The target was a winged helix-turn-helix domain-containing protein from Nitrososphaerota incertae sedis, or possibly one domain of it: MVDKETERRIIQIIKEYNTTSNGITKTEVARIFAERWSTSYTTIWDYIFDLIEIGKIELRKTKKKQSRLFLPE

The starting binder was a nanobody: QVKLEESGGGLVQAGGSLRLSCAASGRTDSIWMMGWFRQTPGKERELVAAIDFIDNDIHYADSVKGRFTISRDNAKSTVYLQMNSLKPEDTAVYYCAAYGDSDRKFYWGPGTQVTVSS

Modelled complex:
């Protein structure tokens, strides 16, 4: 269960890296979120998995065999 | 198209150890990630540990870090959770989960009970 503010914050981080890089790892999203909003690292991982499950963010395999988060197209 | 079966749960004394196994069957070649979640009655499910098969990234909940170890069998879509230094608060139903790349869907096992007595 992810509240709307948390969803918005995670999407914001992913969006920043979708336009300037080849996506962002789950670990780095959690690290950035925890730094910005002083939130438990474990809680952010739960949020990430919930958002993937409901289709609000996507996990993709890059050409270099990396697992990265993207926004749905 | 993916079926998960947990095993290895049971009753153990505080300070003891258990090893959980989760075997995936069906369309296992499309699994990107597997992990363990746990839930106690009246509480939300929480992530315990996860391993990403693409880049071998591993995550542990803060409450289990240093005590639990997730691993995989290199030849099979099977993951293990070695649980050491168990505490009564680790008592829960432990669920295996898998994420598949072709259908972008989570699959869940039926769960296995772990009970840690003081």
């Amino acid at each position: 269960m992810v509240d709307k503010e948390t969803e918005r914050r995670i999407i914001q981080i992913i969006k920043e890296y979708n336009t300037t890089s080849n996506g962002i790892t789950k670990t780095e999203v959690a690290r950035i979120f925890a730094e910005r909003w002083s939130t438990s690292y474990t809680t952010i991982w739960d949020y990430i998995f919930d958002l993937i499950e409901i289709g609000k963010i996507e996990l993709r395999k890059t050409k270099k065999k990396q697992s990265r988060l993207f926004l749905p197209e | 198209q993916v079926k998960l079966e947990e095993s290895g749960g049971g009753l153990v004394q505080a300070g003891g150890s258990l090893r959980l196994s989760c075997a995936a069957s069906g369309r296992t070649d499309s699994i990107w990630m597997m992990g363990w979640f746990r839930q106690t009655p009246g509480k939300e499910r929480e992530l315990v540990a996860a391993i990403d098969f693409i880049d071998n990234d591993i995550h542990y909940a803060d409450s289990v870090k240093g005590r639990f170890t997730i691993s995989r069998d290199n030849a099979k879509s099977t993951v293990y959770l070695q649980m050491n230094s168990l505490k009564p608060e680790d008592t829960a139903v432990y669920y295996c989960a898998a994420y598949g790349d072709s259908d972008r869907k989570f699959y869940w096992g039926p769960g296995t009970q772990v009970t840690v007595s003081s």

The site comprised a helical surface, including target W45, F49, I52 and E53, and a strand region, including E58 through K61 and K65 through S67. Target K26 lay within reach of the binder's CDR2. Residues are numbered sequentially along each chain, without antibody numbering. Nothing was measured in a laboratory, and every structure and outcome was computed. Each step was compared with the parent sequence, the best design up to that point.

Computationally, the binder carrying H59Y and F106R bound less favorably than the parent sequence. In CDR2, H59 had packed against target Y41 and W45 and hydrogen-bonded to W45. In CDR3, F106 had covered target F49, I52 and E53. Arginine may have suited that largely nonpolar patch poorly, but the variant had no reliable pose, and neither substitution was isolated.

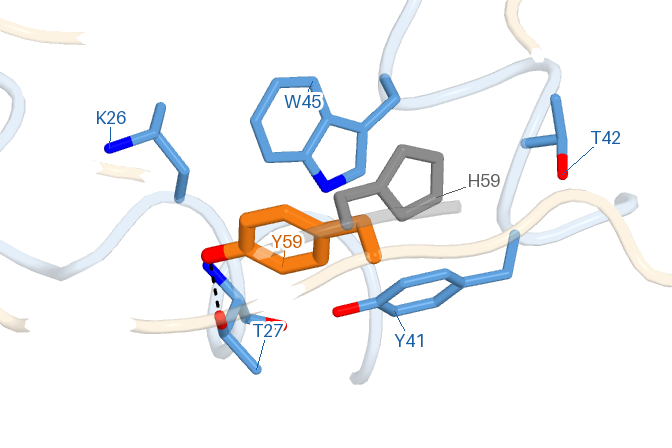
Binder H59Y near target Y41, T42 and W45, with the old side chain gray, the new one orange and target residues blue. Here and below, any dashes link polar atoms that lie close in one sampled model; the discussion ignores those that don't recur across predictions.

With D55H in CDR2, the predicted interaction suffered. The aspartate had only grazed target K65 and S67, and the variant could not be placed with confidence. Such light contacts did not explain the result, although removing a negative charge near a lysine-rich surface was a plausible cause.

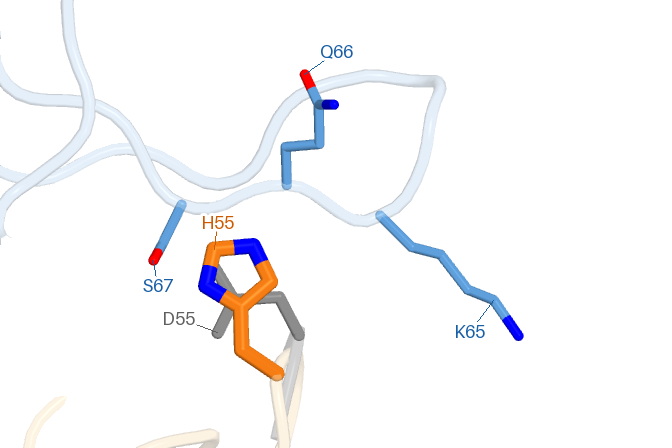
Binder D55H near target K65, Q66 and S67.

Modelled engagement of the target by the D57E, Y99H variant persisted almost unchanged. The longer CDR2 glutamate kept a hydrogen bond to target T27, added one to its backbone, formed a salt bridge with K26 and packed against W45. In CDR3, histidine lay against target I52 and L59, as tyrosine had. The added contacts brought no net benefit, and the parent sequence was retained.

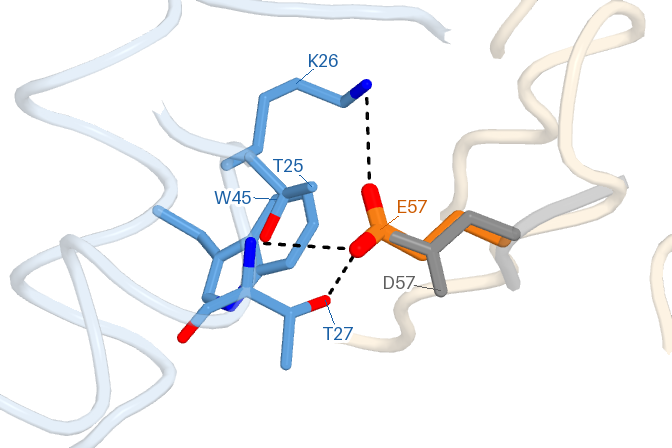
Binder D57E near target K26, T27 and W45.

Introducing I54S in CDR2 was predicted to lower binding. Isoleucine had rested against target K61, K65, Q66 and S67, whereas serine offered only a hydrogen bond to the S67 backbone. New hydrogen bonds from CDR3 did not compensate. Lysine and glutamine have nonpolar stems, and covering them probably mattered more than adding a polar bond.

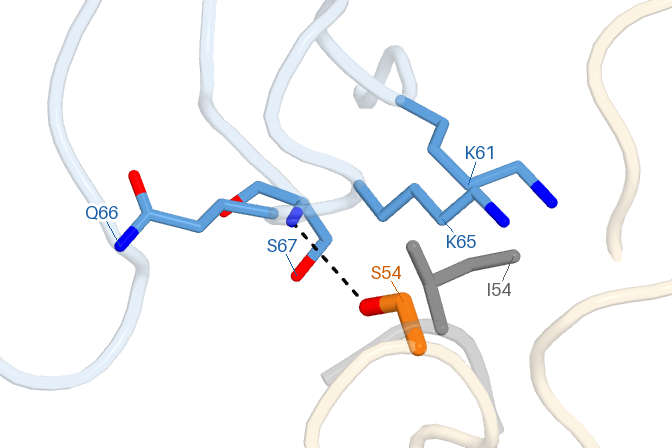
Binder I54S near target K61, K65, Q66 and S67.

The combination W32F, H59I and F106R was predicted to be affinity-reducing. W32, in CDR1, had lain along target L59, R60 and K61. Phenylalanine shrank that ring, isoleucine could not reproduce the hydrogen bond from H59 to target W45, and arginine again put a charge at position 106. No dependable pose emerged to separate these effects.

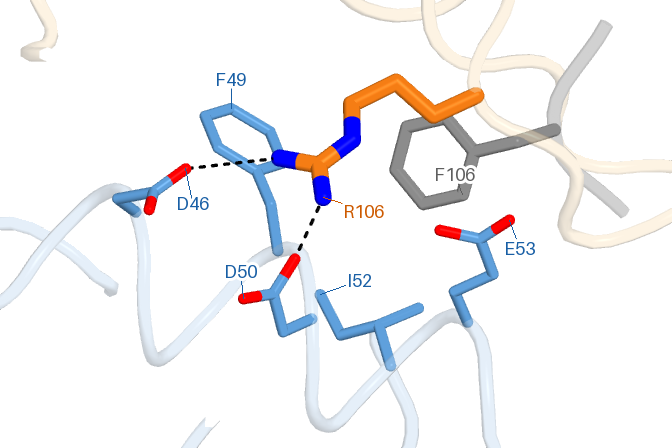
Binder F106R near target F49, I52 and E53.

In the calculation, the binder carrying I54Q and F106H bound far less favorably than the parent sequence. Its placement was uncertain. Both substitutions made a packing side chain more polar, one beside target K61 and Q66 and the other over F49 and I52, so weaker nonpolar contact was a reasonable inference.

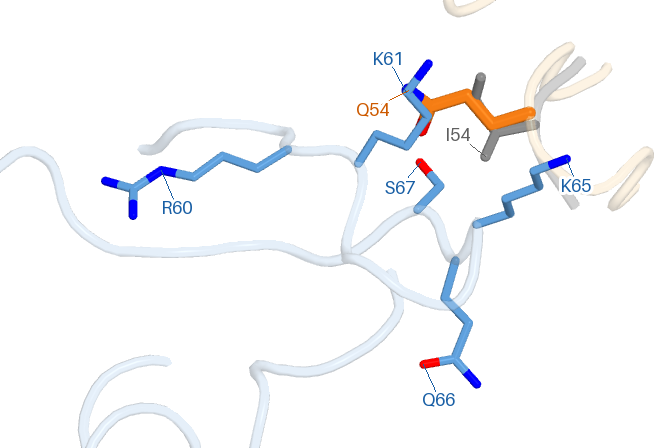
Binder I54Q, laid onto the earlier design's pose, near target K61, K65, Q66 and S67.

With W32I, the predicted interaction benefited. Isoleucine kept the packing against target L59 and R60 but gave up K61. Binder D101 now packed against K61 and hydrogen-bonded to its backbone, while binder Y99 bonded to the backbone of target L59. Removing the bulky indole may have let CDR3 settle against the strand. This variant became the parent sequence.

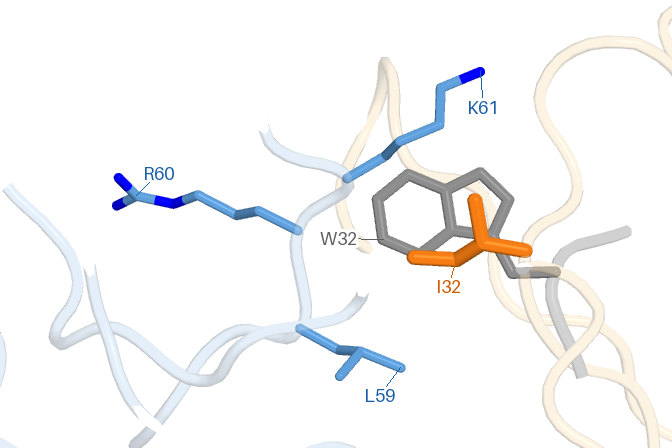
Binder W32I near target L59, R60 and K61.

Modelled engagement by the I32T, I54R, R104F variant waned sharply, and no trustworthy pose was found. Threonine made the contact with target L59 more polar, and arginine brought positive charge toward target K61 and K65. In CDR3, phenylalanine removed the salt bridge that R104 now made with target E58. Any of these could have contributed.

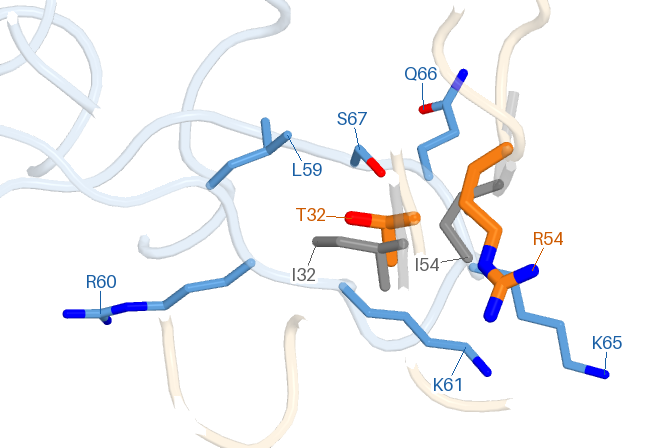
Binder I54R and I32T near target L59, R60, K61 and K65.

Introducing I32M, D52Y and Y99F was predicted to lower binding greatly. In CDR2, D52 had formed a salt bridge with target K26 and a hydrogen bond with S67, and tyrosine replaced its carboxylate with a large neutral ring. Phenylalanine lacked the hydroxyl of Y99, and methionine put a more flexible chain against target L59. Without a credible pose, the loss could not be apportioned.

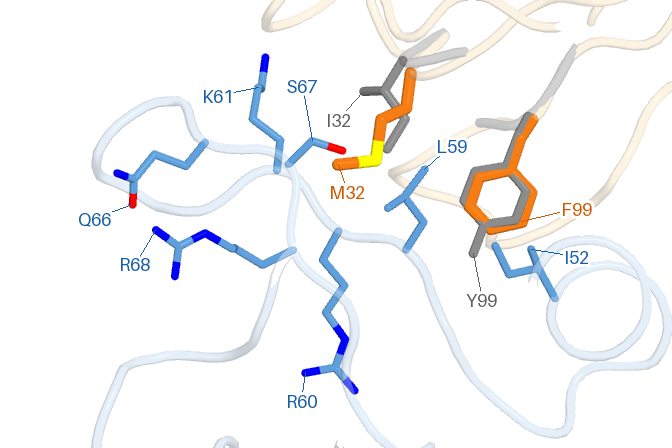
Binder Y99F and I32M, laid onto the earlier design's pose, near target I52, L59 and R60.

The combination M34T, I54V and F106L was predicted to be strongly affinity-enhancing. In CDR1, M34 had made no steady contact, and threonine only brushed target F49. Valine kept the packing partners of I54, while leucine at 106 lay against target F49 and E53, where phenylalanine had most recently touched I52 and E53.

Elsewhere, binder M33 and A50 gained packing against target W45, although hydrogen bonds to target T27 and T42 were lost. Smaller side chains may have allowed a closer fit, but no single substitution could be credited. All three entered the parent sequence.

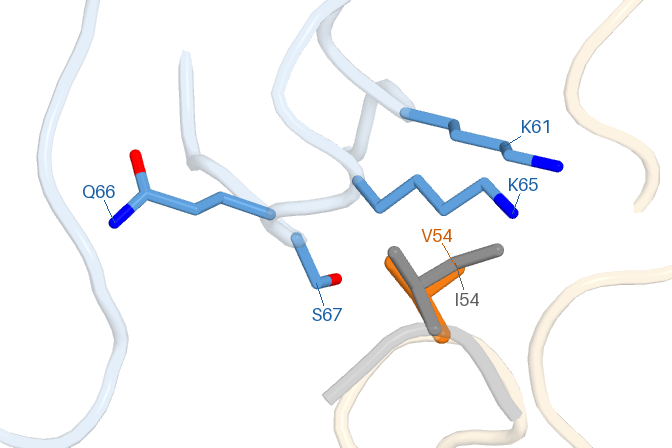
Binder I54V near target K61, K65, Q66 and S67.

Computationally, the binder carrying I32V, A50L and R104H bound far less favorably. Valine scarcely reached target L59, and histidine touched target E58 without the salt bridge. Leucine at CDR2 position 50 still met target W45 and F49, but binder M33 left W45, and binder D55 lost a salt bridge it had acquired with target K26. The damage appeared to be spread across the interface.

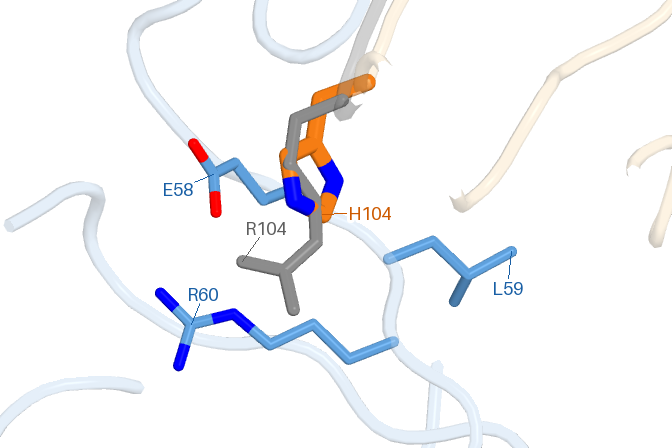
Binder R104H near target E58, L59 and R60.

With Y99F and L106T, the predicted interaction suffered greatly. Phenylalanine packed against target F49 and I52 but lost both the packing and the backbone hydrogen bond at L59. Threonine retained target E53 and lost F49. Binder M33 and A50 also came away from target W45, suggesting that these CDR3 residues together helped to seat the rest of the binder.

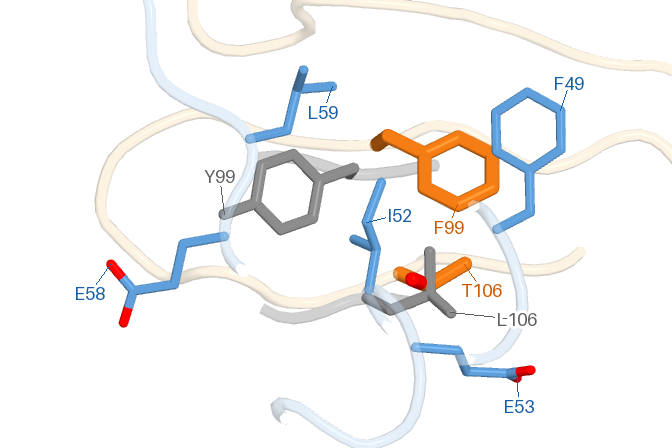
Binder Y99F and L106T near target F49, I52, E53 and L59.

Modelled engagement by the I32L, A97N, L106F variant waned. Leucine added target K61 to its partners and phenylalanine added target I52, while asparagine, at the base of CDR3, lost alanine's faint contact with target F49. Binder M33 and A50 again left target W45, and the bridge from binder D55 to target K26 broke. Wider local contact apparently came at the expense of the overall fit.

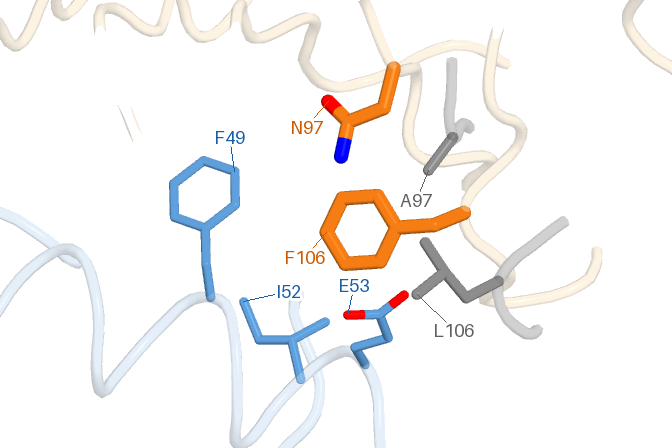
Binder L106F and A97N near target F49, I52 and E53.

Introducing A50L alone was predicted to lower binding. Leucine touched target W45 and F49, just as alanine had, but binder M33 lost W45, framework L47 lost F49, and D55 lost its bridge to target K26. The larger side chain probably acted as a wedge where the two aromatic rings left room for little more than a methyl group.

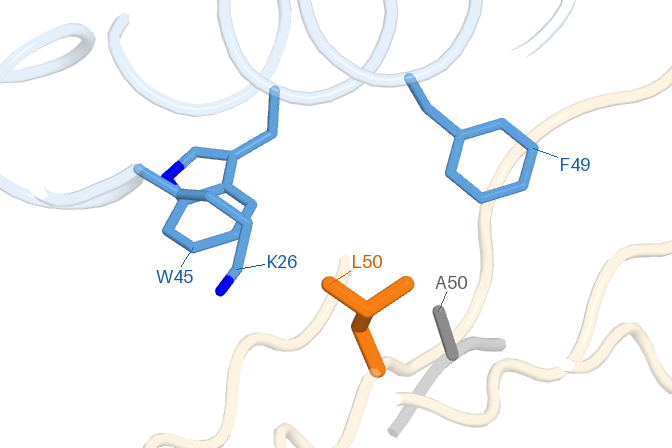
Binder A50L near target K26, W45 and F49.

The combination D52E, Y99R and L106A was predicted to be strongly affinity-reducing. Glutamate kept the charge but lengthened a side chain that already reached target K26 and S67. Arginine put a charge against target I52 and L59, and alanine removed most of the side chain covering target F49. The pose was too uncertain to show which mattered most.

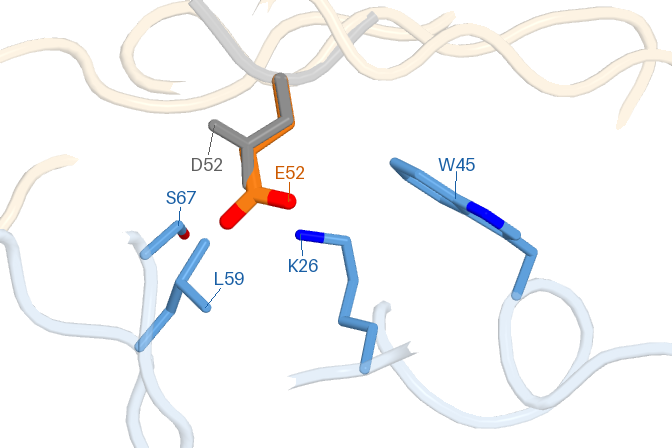
Binder D52E, laid onto the earlier design's pose, near target K26, W45 and S67.

In the calculation, the binder carrying I51T bound comparably to the parent sequence. This CDR2 isoleucine had only skimmed target W45, and threonine made no steady contact. Binder D55 gained contacts with target S67, while binder D57 lost its packing on target K26. Position 51 seemed to contribute little directly, and the substitution was not kept.

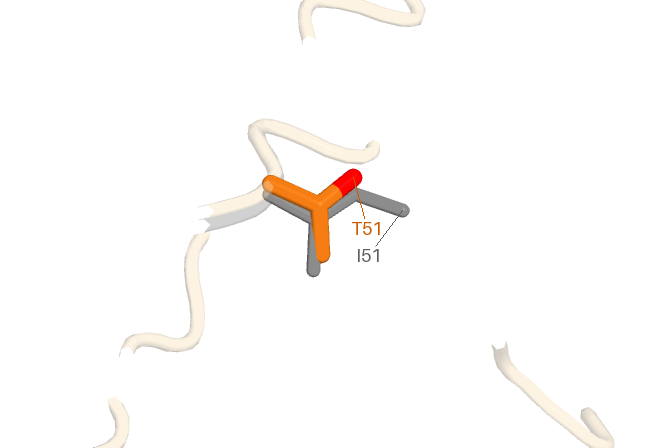
Binder I51T, with no target residue close enough to be drawn.

With I32Q, Y99F and R104V, the predicted interaction suffered greatly. Glutamine made new hydrogen bonds to target S67 and the R60 backbone. However, phenylalanine lost the bond to the target L59 backbone, valine lost the salt bridge to target E58, and binder M33 and A50 withdrew from target W45. The new polar contacts apparently could not replace these.

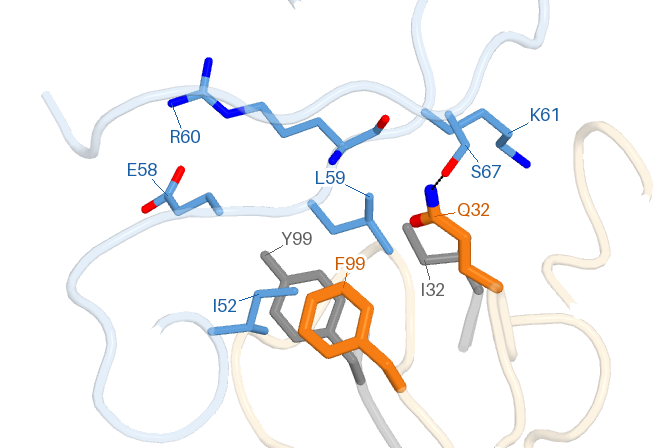
Binder I32Q and Y99F near target I52, L59, R60 and S67.

Modelled engagement by the D57S, R104K variant intensified. Serine kept the packing against target W45 and gave up K26. Lysine still lay against target E58 and R60, close to the like charge of R60, but lacked the salt bridge to E58. The contacts did not explain the gain, though they showed that this bridge was dispensable here. Both substitutions were carried into the parent sequence.

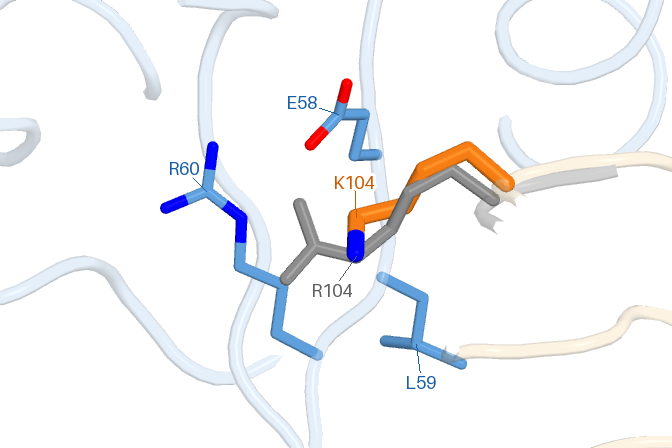
Binder R104K near target E58, L59 and R60.

Introducing I32F and S57D was predicted to lower binding. Phenylalanine extended beyond target L59 and R60 to K61 and S67. The restored aspartate formed a salt bridge with target K26, but binder D55 lost its own, and binder K104 moved off target R60. The acids may have competed for one lysine, or the ring may have crowded the strand, as tryptophan perhaps had.

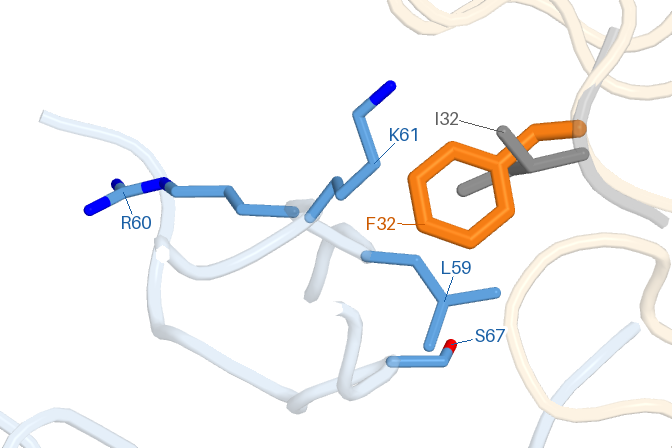
Binder I32F near target L59, R60, K61 and S67.

The best design overall therefore carried W32I, M34T, I54V, D57S, R104K and F106L. Its modelled interface was confident, and it was predicted to bind far better than the starting nanobody.

Its sequence was: QVKLEESGGGLVQAGGSLRLSCAASGRTDSIIMTGWFRQTPGKERELVAAIDFVDNSIHYADSVKGRFTISRDNAKSTVYLQMNSLKPEDTAVYYCAAYGDSDKKLYWGPGTQVTVSS

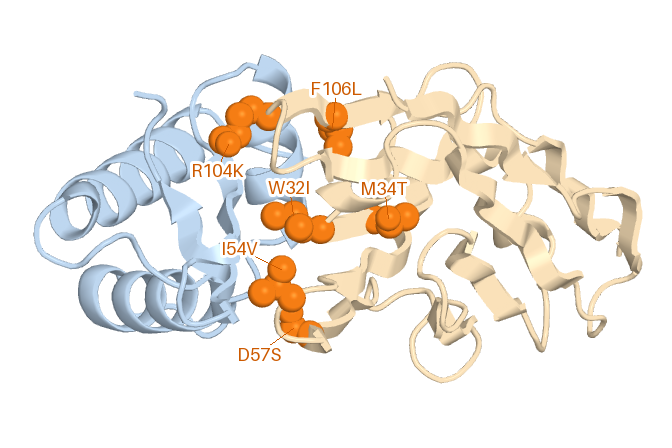
The whole final complex, with the target pale blue, the binder pale orange and side chains that differ from the start as orange spheres.

On the helical surface, the predictions favored close nonpolar packing around target W45 and F49, supplied by binder M33, F37, L47, a small A50 and L106. Binder H59 added packing on W45 and a hydrogen bond to target T43, while framework W108 bonded to target E53. Along the strands, they favored compact, branched hydrophobic side chains: isoleucine at binder position 32 against target L59 and R60, and valine at 54 against target K61 and K65 through S67.

The favored polar contacts were the aspartates at binder 52 and 55, both paired with target K26, and the bond from binder Y99 to the target L59 backbone. Histidine had been tolerated at 99 alongside D57E, before that bond was present in the parent sequence. Serine at 57 and lysine at 104 were favored as a pair.

The clearest things to avoid, each tested alone, were leucine at binder 50, serine at 54, histidine at 55 and tryptophan at 32. Polar or very small residues at 106, phenylalanine at 99 and replacements for D52 also fared poorly, but only in combinations. Overall, the predictions favored side chains that fitted without displacing their neighbors over those that merely touched more of the target.